The chemical problem at this site was a mixed one: a binder had to cover exposed aromatic rings while also accommodating the charged and polar groups between them. The target was a sulfurtransferase from Candidatus Westeberhardia cardiocondylae, and the binder was a nanobody, numbered here sequentially along its chain.

Target sequence: MKSIKNVSVDSDGYLNNIFDWNKNIAIEIANCEGITLSEEHWKIINFFRSFYFHFNTLPSFRILVNKMLKEFENKKCNSCYLFYLFPGGPMKQAVKISGLPKQERCL

Starting nanobody: EVQLVESGGGLVQTGGSLRLSCTASGSLETFLPMGWYRQVPGTQYELVAGIPLRGGTKYEDSVKGRFTISRDNAKNTLYLQMNSLKPEDTGMYYCAGEDRETLELSWGQGTQVTVSS

Backbone model:
Amino acid sequence: MKSIKNVSVDSDGYLNNIFDWNKNIAIEIANCEGITLSEEHWKIINFFRSFYFHFNTLPSFRILVNKMLKEFENKKCNSCYLFYLFPGGPMKQAVKISGLPKQERCL
Amino acid sequence: EVQLVESGGGLVQTGGSLRLSCTASGSLETFLPMGWYRQVPGTQYELVAGIPLRGGTKYEDSVKGRFTISRDNAKNTLYLQMNSLKPEDTGMYYCAGEDRETLELSWGQGTQVTVSS
Repeated sequence: MKSIKNVSVDSDGYLNNIFDWNKNIAIEIANCEGITLSEEHWKIINFFRSFYFHFNTLPSFRILVNKMLKEFENKKCNSCYLFYLFPGGPMKQAVKISGLPKQERCL
Repeated sequence: EVQLVESGGGLVQTGGSLRLSCTASGSLETFLPMGWYRQVPGTQYELVAGIPLRGGTKYEDSVKGRFTISRDNAKNTLYLQMNSLKPEDTGMYYCAGEDRETLELSWGQGTQVTVSS
């Protein structure tokens, strides 16, 4: 794997340059958040990255929940399960681990 | 797995131009972001330019205004137009893309760019 120069996070733990992201960096961020990434975490990370690069914005929590209902057949895929996967908050932790920008407020 | 092959490198004088091409064996929409990276041997890779599926391109500060990343989805090709080349632009240039299904980076084998004074 190629080692990329100047990979860094900001003081809140968000990746400074979203083009520096790779799966090893995701694992490092998750470890700092106290999370060991599972196959279900990776599906959510994939969803965040796919959504962001397709729509140039982050998904809402409602959009995330709806995606989980479609992806996790025969599971109770709801907000409780998202907090099980991301105990510090699914929108905050999943965005950070996905290497995407911190959610901003429009004026 | 979609493979990436770079071309268009070579020797050029300071102030000259080159256009790098990165041809994919399949659709470029296989990748979420794509980018050009460069390396001087024995150093780390640095992002030169990145391009998402949608939204704005990103450039390393030292190449802003001189380099332009673009893509042609019909030809499955990513480009780097390099103008006003400087000796410090010398290096091996790699095309890379993040696979949308696996999130793994696919890298080309690279093309050498050498800028002489």

CDR1 and CDR2 lay against target F19 and F53, CDR3 reached target W21, K23, N46 and R49, and the framework ran alongside the target's N-terminus. All structures and binding changes here came from a model's predictions, not from measurement. Each mutant was built on, and compared with, the best sequence so far, the working design.

## Mutant 1: E101S, E104D

Binder E101 hydrogen-bonded through its backbone to target N46, while E104 packed and formed a salt bridge with target K23. The sequence containing E101S and E104D was predicted to bind more tightly and became the working design. Both polar links survived, suggesting that shorter side chains sufficed.

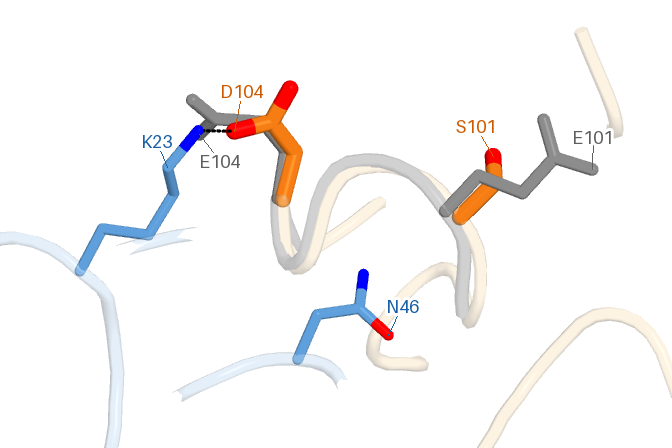
E101S and E104D with target K23 and N46; old side chains are gray, new ones orange and target residues blue. Only one of the repeated predictions is pictured each time, with dashes for its possible hydrogen bonds; some don't hold up in repeat predictions, and the text doesn't count them.

## Mutant 2: R100L, T102S

Binder R100 and T102 made backbone hydrogen bonds to target N46 and K23, respectively. With R100L and T102S, predicted recognition deteriorated. Those bonds remained, but framework Y37 and W107 lost their packing on target I4, perhaps through a shift in pose.

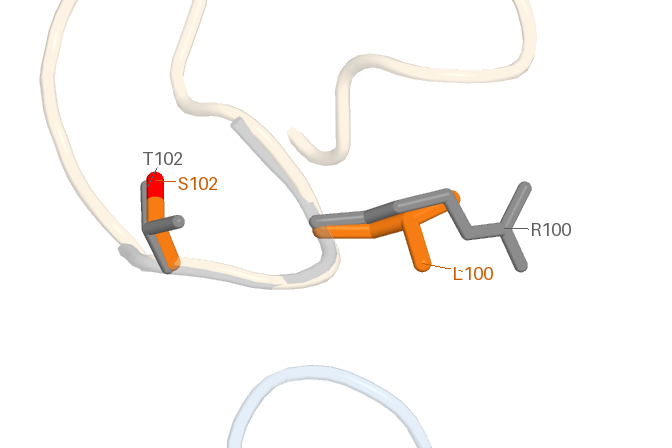
Close-up of R100L and T102S.

## Mutant 3: K58N, R100Y

Binder K58 rested on target N17 and F19, and R100 held target N46 by a backbone bond. K58N with R100Y seemed to leave predicted affinity about intact, so neither was kept. N58 hydrogen-bonded to target N17, possibly offsetting the loss of binder Y37's bond to the target F19 backbone.

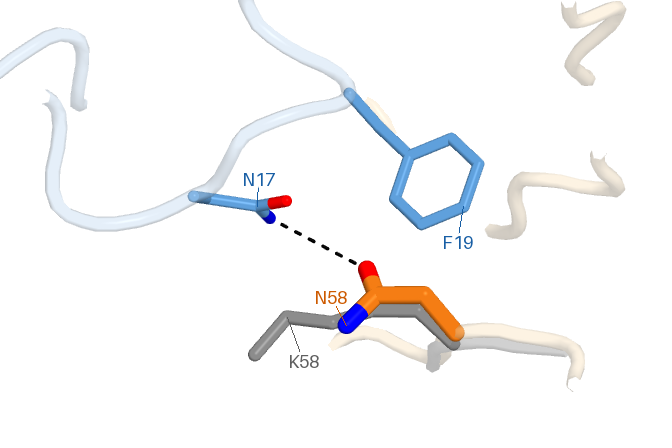
K58N with target N17 and F19.

## Mutant 4: L53A, T102R

Binder L53 packed against target F53, and T102's backbone bonded to target K23. Modeling suggested that, upon L53A and T102R, the binder lost much of its affinity. No reliable pose emerged. Alanine may have uncovered the ring, or arginine may have been repelled by the lysine.

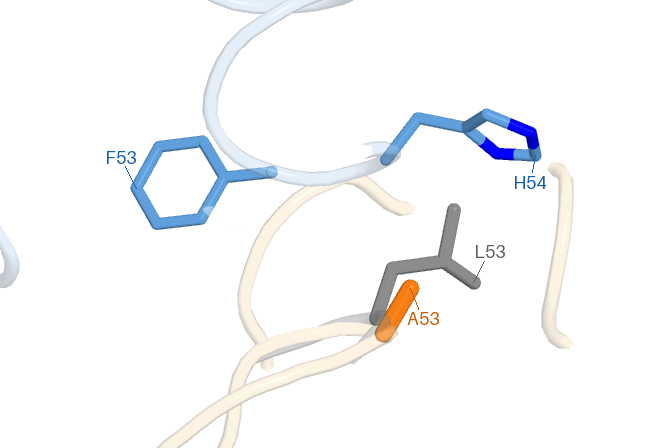
L53A with target F53 and H54.

## Mutant 5: G50W, L103V

Binder G50 grazed target F19, while L103 nestled among target W21, K23, W42 and N46. The G50W, L103V variant was predicted to associate far less readily. The model could not place it confidently; I suspect there was no room for tryptophan, though valine also shortened a well-packed side chain.

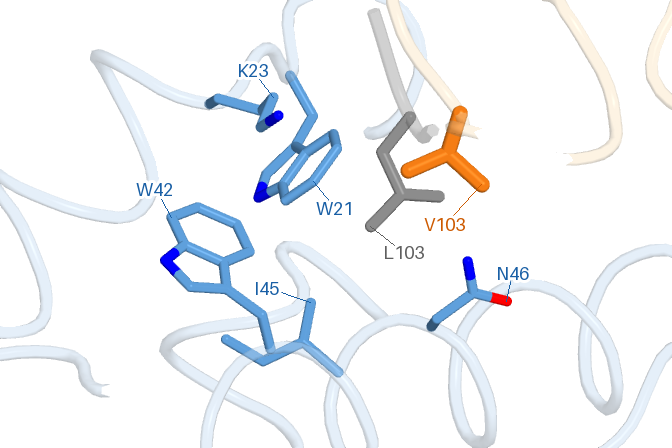
L103V, laid onto the earlier pose, with target W21, K23, W42, I45 and N46.

## Mutant 6: I51K, L103V

Binder I51 only brushed target F19, and L103 occupied the hollow by target W21 and W42. My reading of the prediction was that I51K with L103V greatly weakened binding. V103 kept leucine's partners and binder E46 gained a salt bridge to target K5, but binder L53 left target F53. Lysine may have disturbed CDR2.

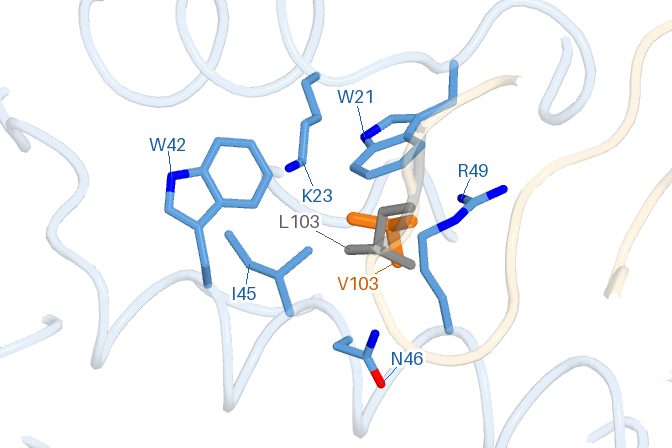
L103V with target W21, K23, W42, I45, N46 and R49.

## Mutant 7: D104W, L105V

Binder D104 paired with target K23, and L105 lay at the fringe of target W21 and N22. The sequence containing D104W and L105V was predicted to bind much more loosely. It had no dependable pose, plausibly because tryptophan could not replace the salt bridge.

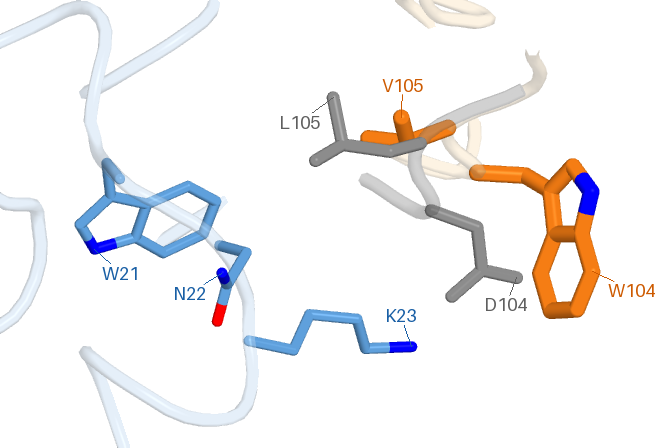
D104W and L105V, laid onto the earlier pose, with target W21, N22 and K23.

## Mutant 8: P33Q, M34Q, I51T, E98S

Binder P33 packed on target F19 and F53, M34 and I51 skimmed target F19, and E98 met target W21 and formed a salt bridge with target R49. With P33Q, M34Q, I51T and E98S, predicted recognition deteriorated sharply. The pose was uncertain, and losing either the charge pair or nonpolar packing could have been responsible.

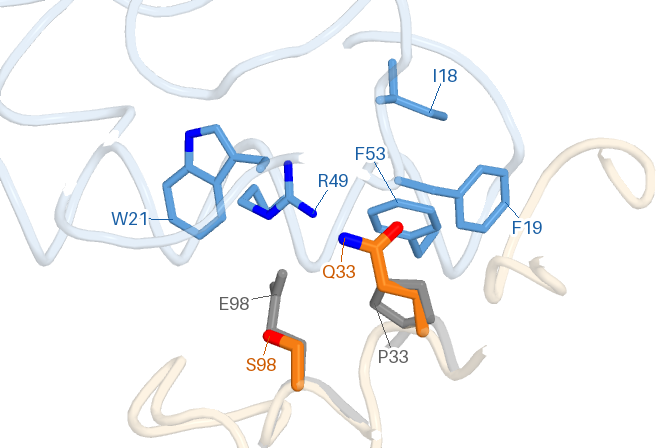
P33Q and E98S, laid onto the earlier pose, with target I18, F19, W21, R49 and F53.

## Mutant 9: R54L, K58R

Binder R54 packed on target H54 and bonded to the backbones of target F53 and H54; K58 touched target N17 and F19. R54L with K58R seemed to diminish predicted affinity. R58 gained a hydrogen bond to target N17, but L54 lost the one to target H54, which a leucine side chain cannot supply.

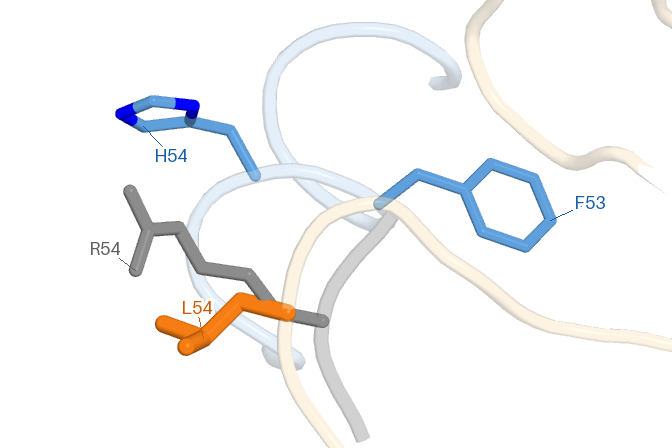
R54L with target F53 and H54.

## Mutant 10: P52Y, R54F, S101Q, L103I

Binder P52 sat against target F19 and F53, R54 against target F53 and H54, S101 by target N46, and L103 in its hollow. Modeling suggested a large loss of affinity upon P52Y, R54F, S101Q and L103I. Y52 additionally reached target I18, but F54 made neither of arginine's hydrogen bonds and binder L53 left target F53. Two new rings may have crowded CDR2.

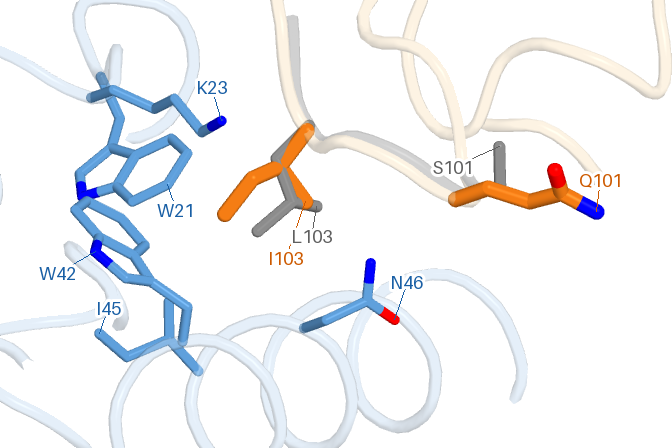
L103I and S101Q with target W21, K23, W42, I45 and N46.

## Mutant 11: P33T, L103I

Binder P33 touched target F19 and F53, and L103 the patch around target W21 and W42. The P33T, L103I variant was predicted to associate about as readily as the working design and was not kept. Both new side chains retained their partners, probably through similar size, although binder R54 and R100 each lost a backbone bond.

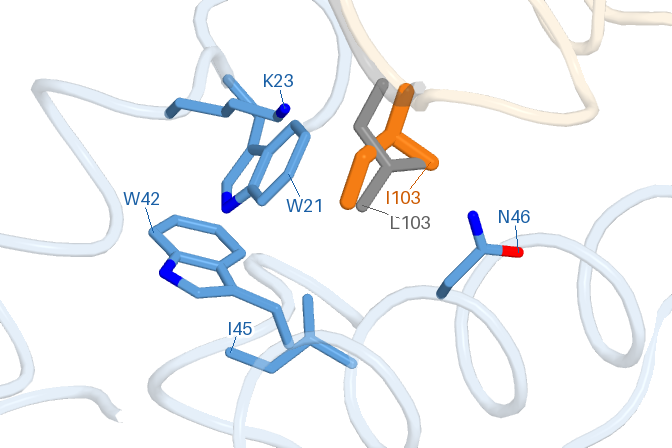
L103I with target W21, K23, W42, I45 and N46.

## Mutant 12: P33F, K58L

Binder P33 and K58 both bordered target F19, with P33 also on target F53 and K58 on target N17. I took from the model that P33F with K58L greatly weakened binding. No convincing pose formed, perhaps because phenylalanine was too large beside two target rings.

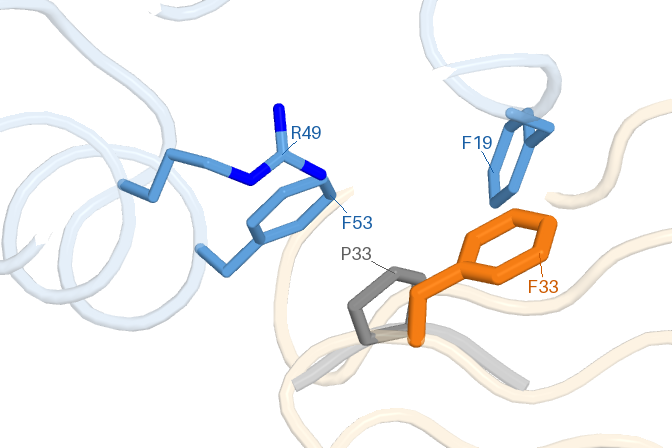
P33F, laid onto the earlier pose, with target F19, R49 and F53.

## Mutant 13: G50S, I51T

Binder G50 and I51 had only glancing contact with target F19. The sequence containing G50S and I51T was predicted to bind far more loosely, without a trustworthy pose. Such faint contacts did not explain this; these residues may instead have shaped CDR2.

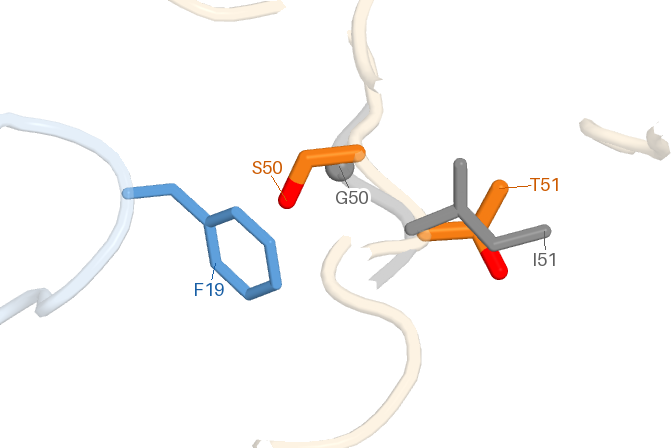
G50S and I51T, laid onto the earlier pose, with target F19.

## Mutant 14: P33T, R100A

Binder P33 packed on target F19 and F53, while R100's backbone engaged target N46. With P33T and R100A, predicted recognition improved, and both entered the working design. Their contacts persisted, while binder R54 lost its bond to target F53 and E98 its packing on target R49. Contacts thus did not explain the gain, though removing a positive charge near that arginine may have helped.

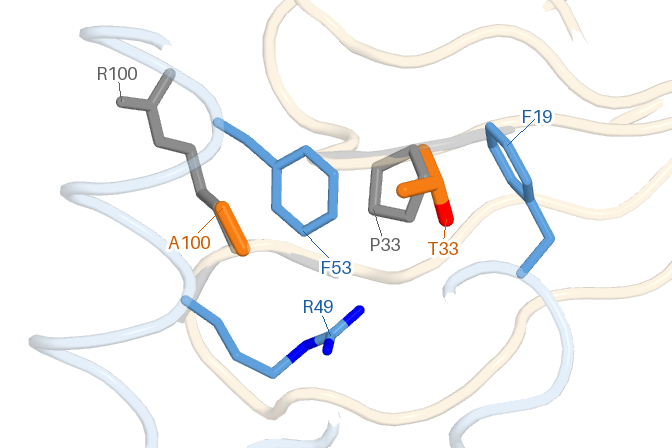
P33T and R100A with target F19, R49 and F53.

## Mutant 15: L32I, T33S, M34D, L103V

Binder L32 packed on target R49, S50 and F53, T33 on target F19 and F53, and L103 in its hollow; M34 grazed target F19. Together, L32I, T33S, M34D and L103V seemed to diminish predicted affinity severely. The pose was unresolved. Aspartate at a normally buried position was one suspect among several.

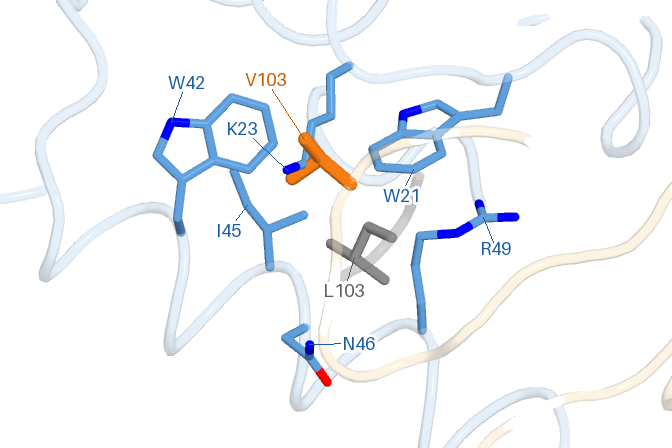
L103V, laid onto the earlier pose, with target W21, K23, W42, I45, N46 and R49.

## Mutant 16: I51T, T102S

Binder I51 lay just within reach of target F19, and T102's backbone bonded to target K23. Modeling suggested that the binder lost affinity upon I51T and T102S. Both contacts remained, but binder P52 slipped off target F19 and R54's bonding shifted from target H54 to F53, hinting at a rearranged CDR2.

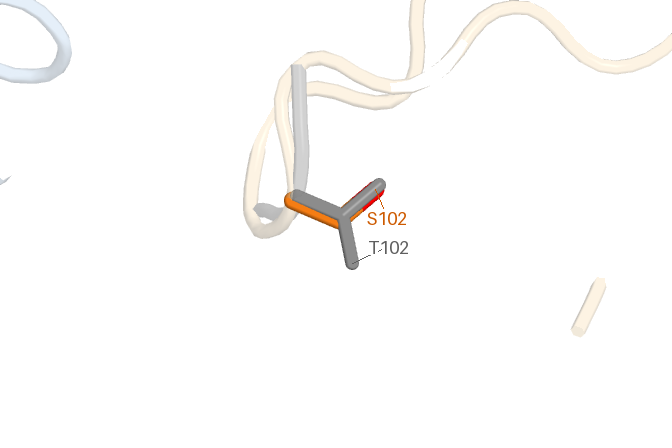
Close-up of T102S.

## Mutant 17: E29D, T30D, P52M, K58G

Binder E29 and T30 had no lasting target contact, P52 touched target F19 and F53, and K58 touched target N17 and F19. The variant with E29D, T30D, P52M and K58G was predicted to associate more readily and became the working design. M52 extended to target I18, while G58 gave up nearly all contact. Binder Q44 and R54 gained packing, although Y37 and R54 lost hydrogen bonds. Flexible methionine may have filled the nonpolar patch better, but no edit was isolated.

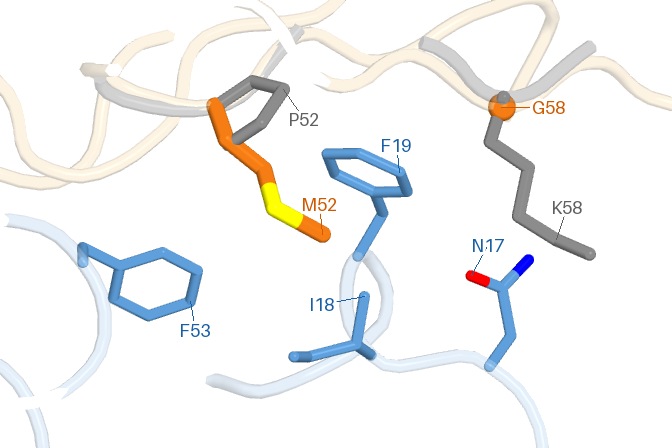
P52M and K58G with target N17, I18, F19 and F53.

## Mutant 18: I51L, T102F

Binder I51 still skimmed target F19, and T102 still held target K23 through its backbone. The model led me to expect much weaker binding from I51L with T102F. Binder S101 lost its bond to target N46, D104 its salt bridge, and R54 its packing on target F53. The ring may have displaced CDR3.

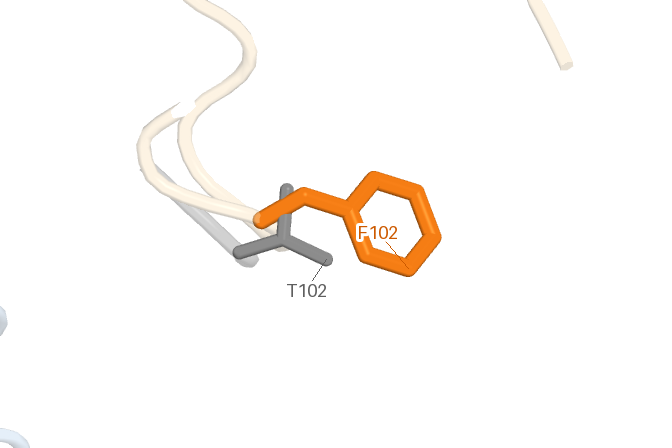
Close-up of T102F.

## What the predictions favored

Mutant 17 was the best overall, predicted to bind far better than the start. It carried E29D, T30D, P33T, P52M, K58G, R100A, E101S and E104D.

Its sequence: EVQLVESGGGLVQTGGSLRLSCTASGSLDDFLTMGWYRQVPGTQYELVAGIMLRGGTGYEDSVKGRFTISRDNAKNTLYLQMNSLKPEDTGMYYCAGEDASTLDLSWGQGTQVTVSS

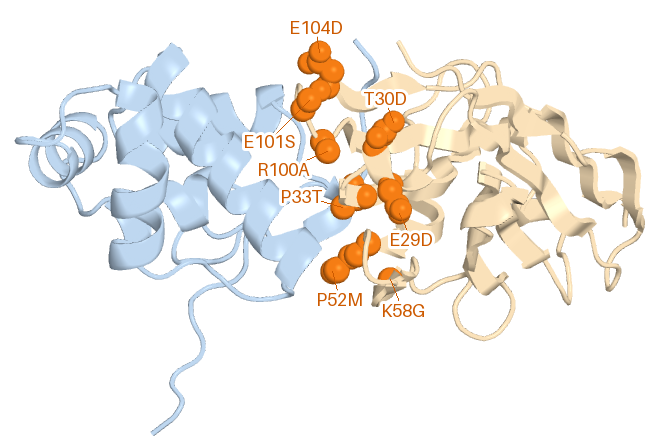
The final complex, with the target pale blue, the binder pale orange and side chains that differ from the start as orange spheres.

The predictions favored nonpolar cover for target I18, F19 and F53, supplied by binder L32, L47, M52 and L53, with a compact proline or threonine at 33. They favored leucine, or possibly isoleucine, at binder 103 against target W21 and W42, and acids at 98 and 104 facing target R49 and K23. Binder R54 offered both packing and hydrogen bonding, while framework Q44 and Y45 held the target's N-terminus. Small residues served at binder 58, 100 and 101.

Because edits always came in groups, the warnings were tentative. The predictions argued against aromatic bulk at binder 33, 52 or 54, valine at 103, and removing either acid. They also favored leaving binder M34, G50, I51 and T102 alone: these side chains did little directly at the interface, yet every mutant that altered one was predicted to bind more weakly.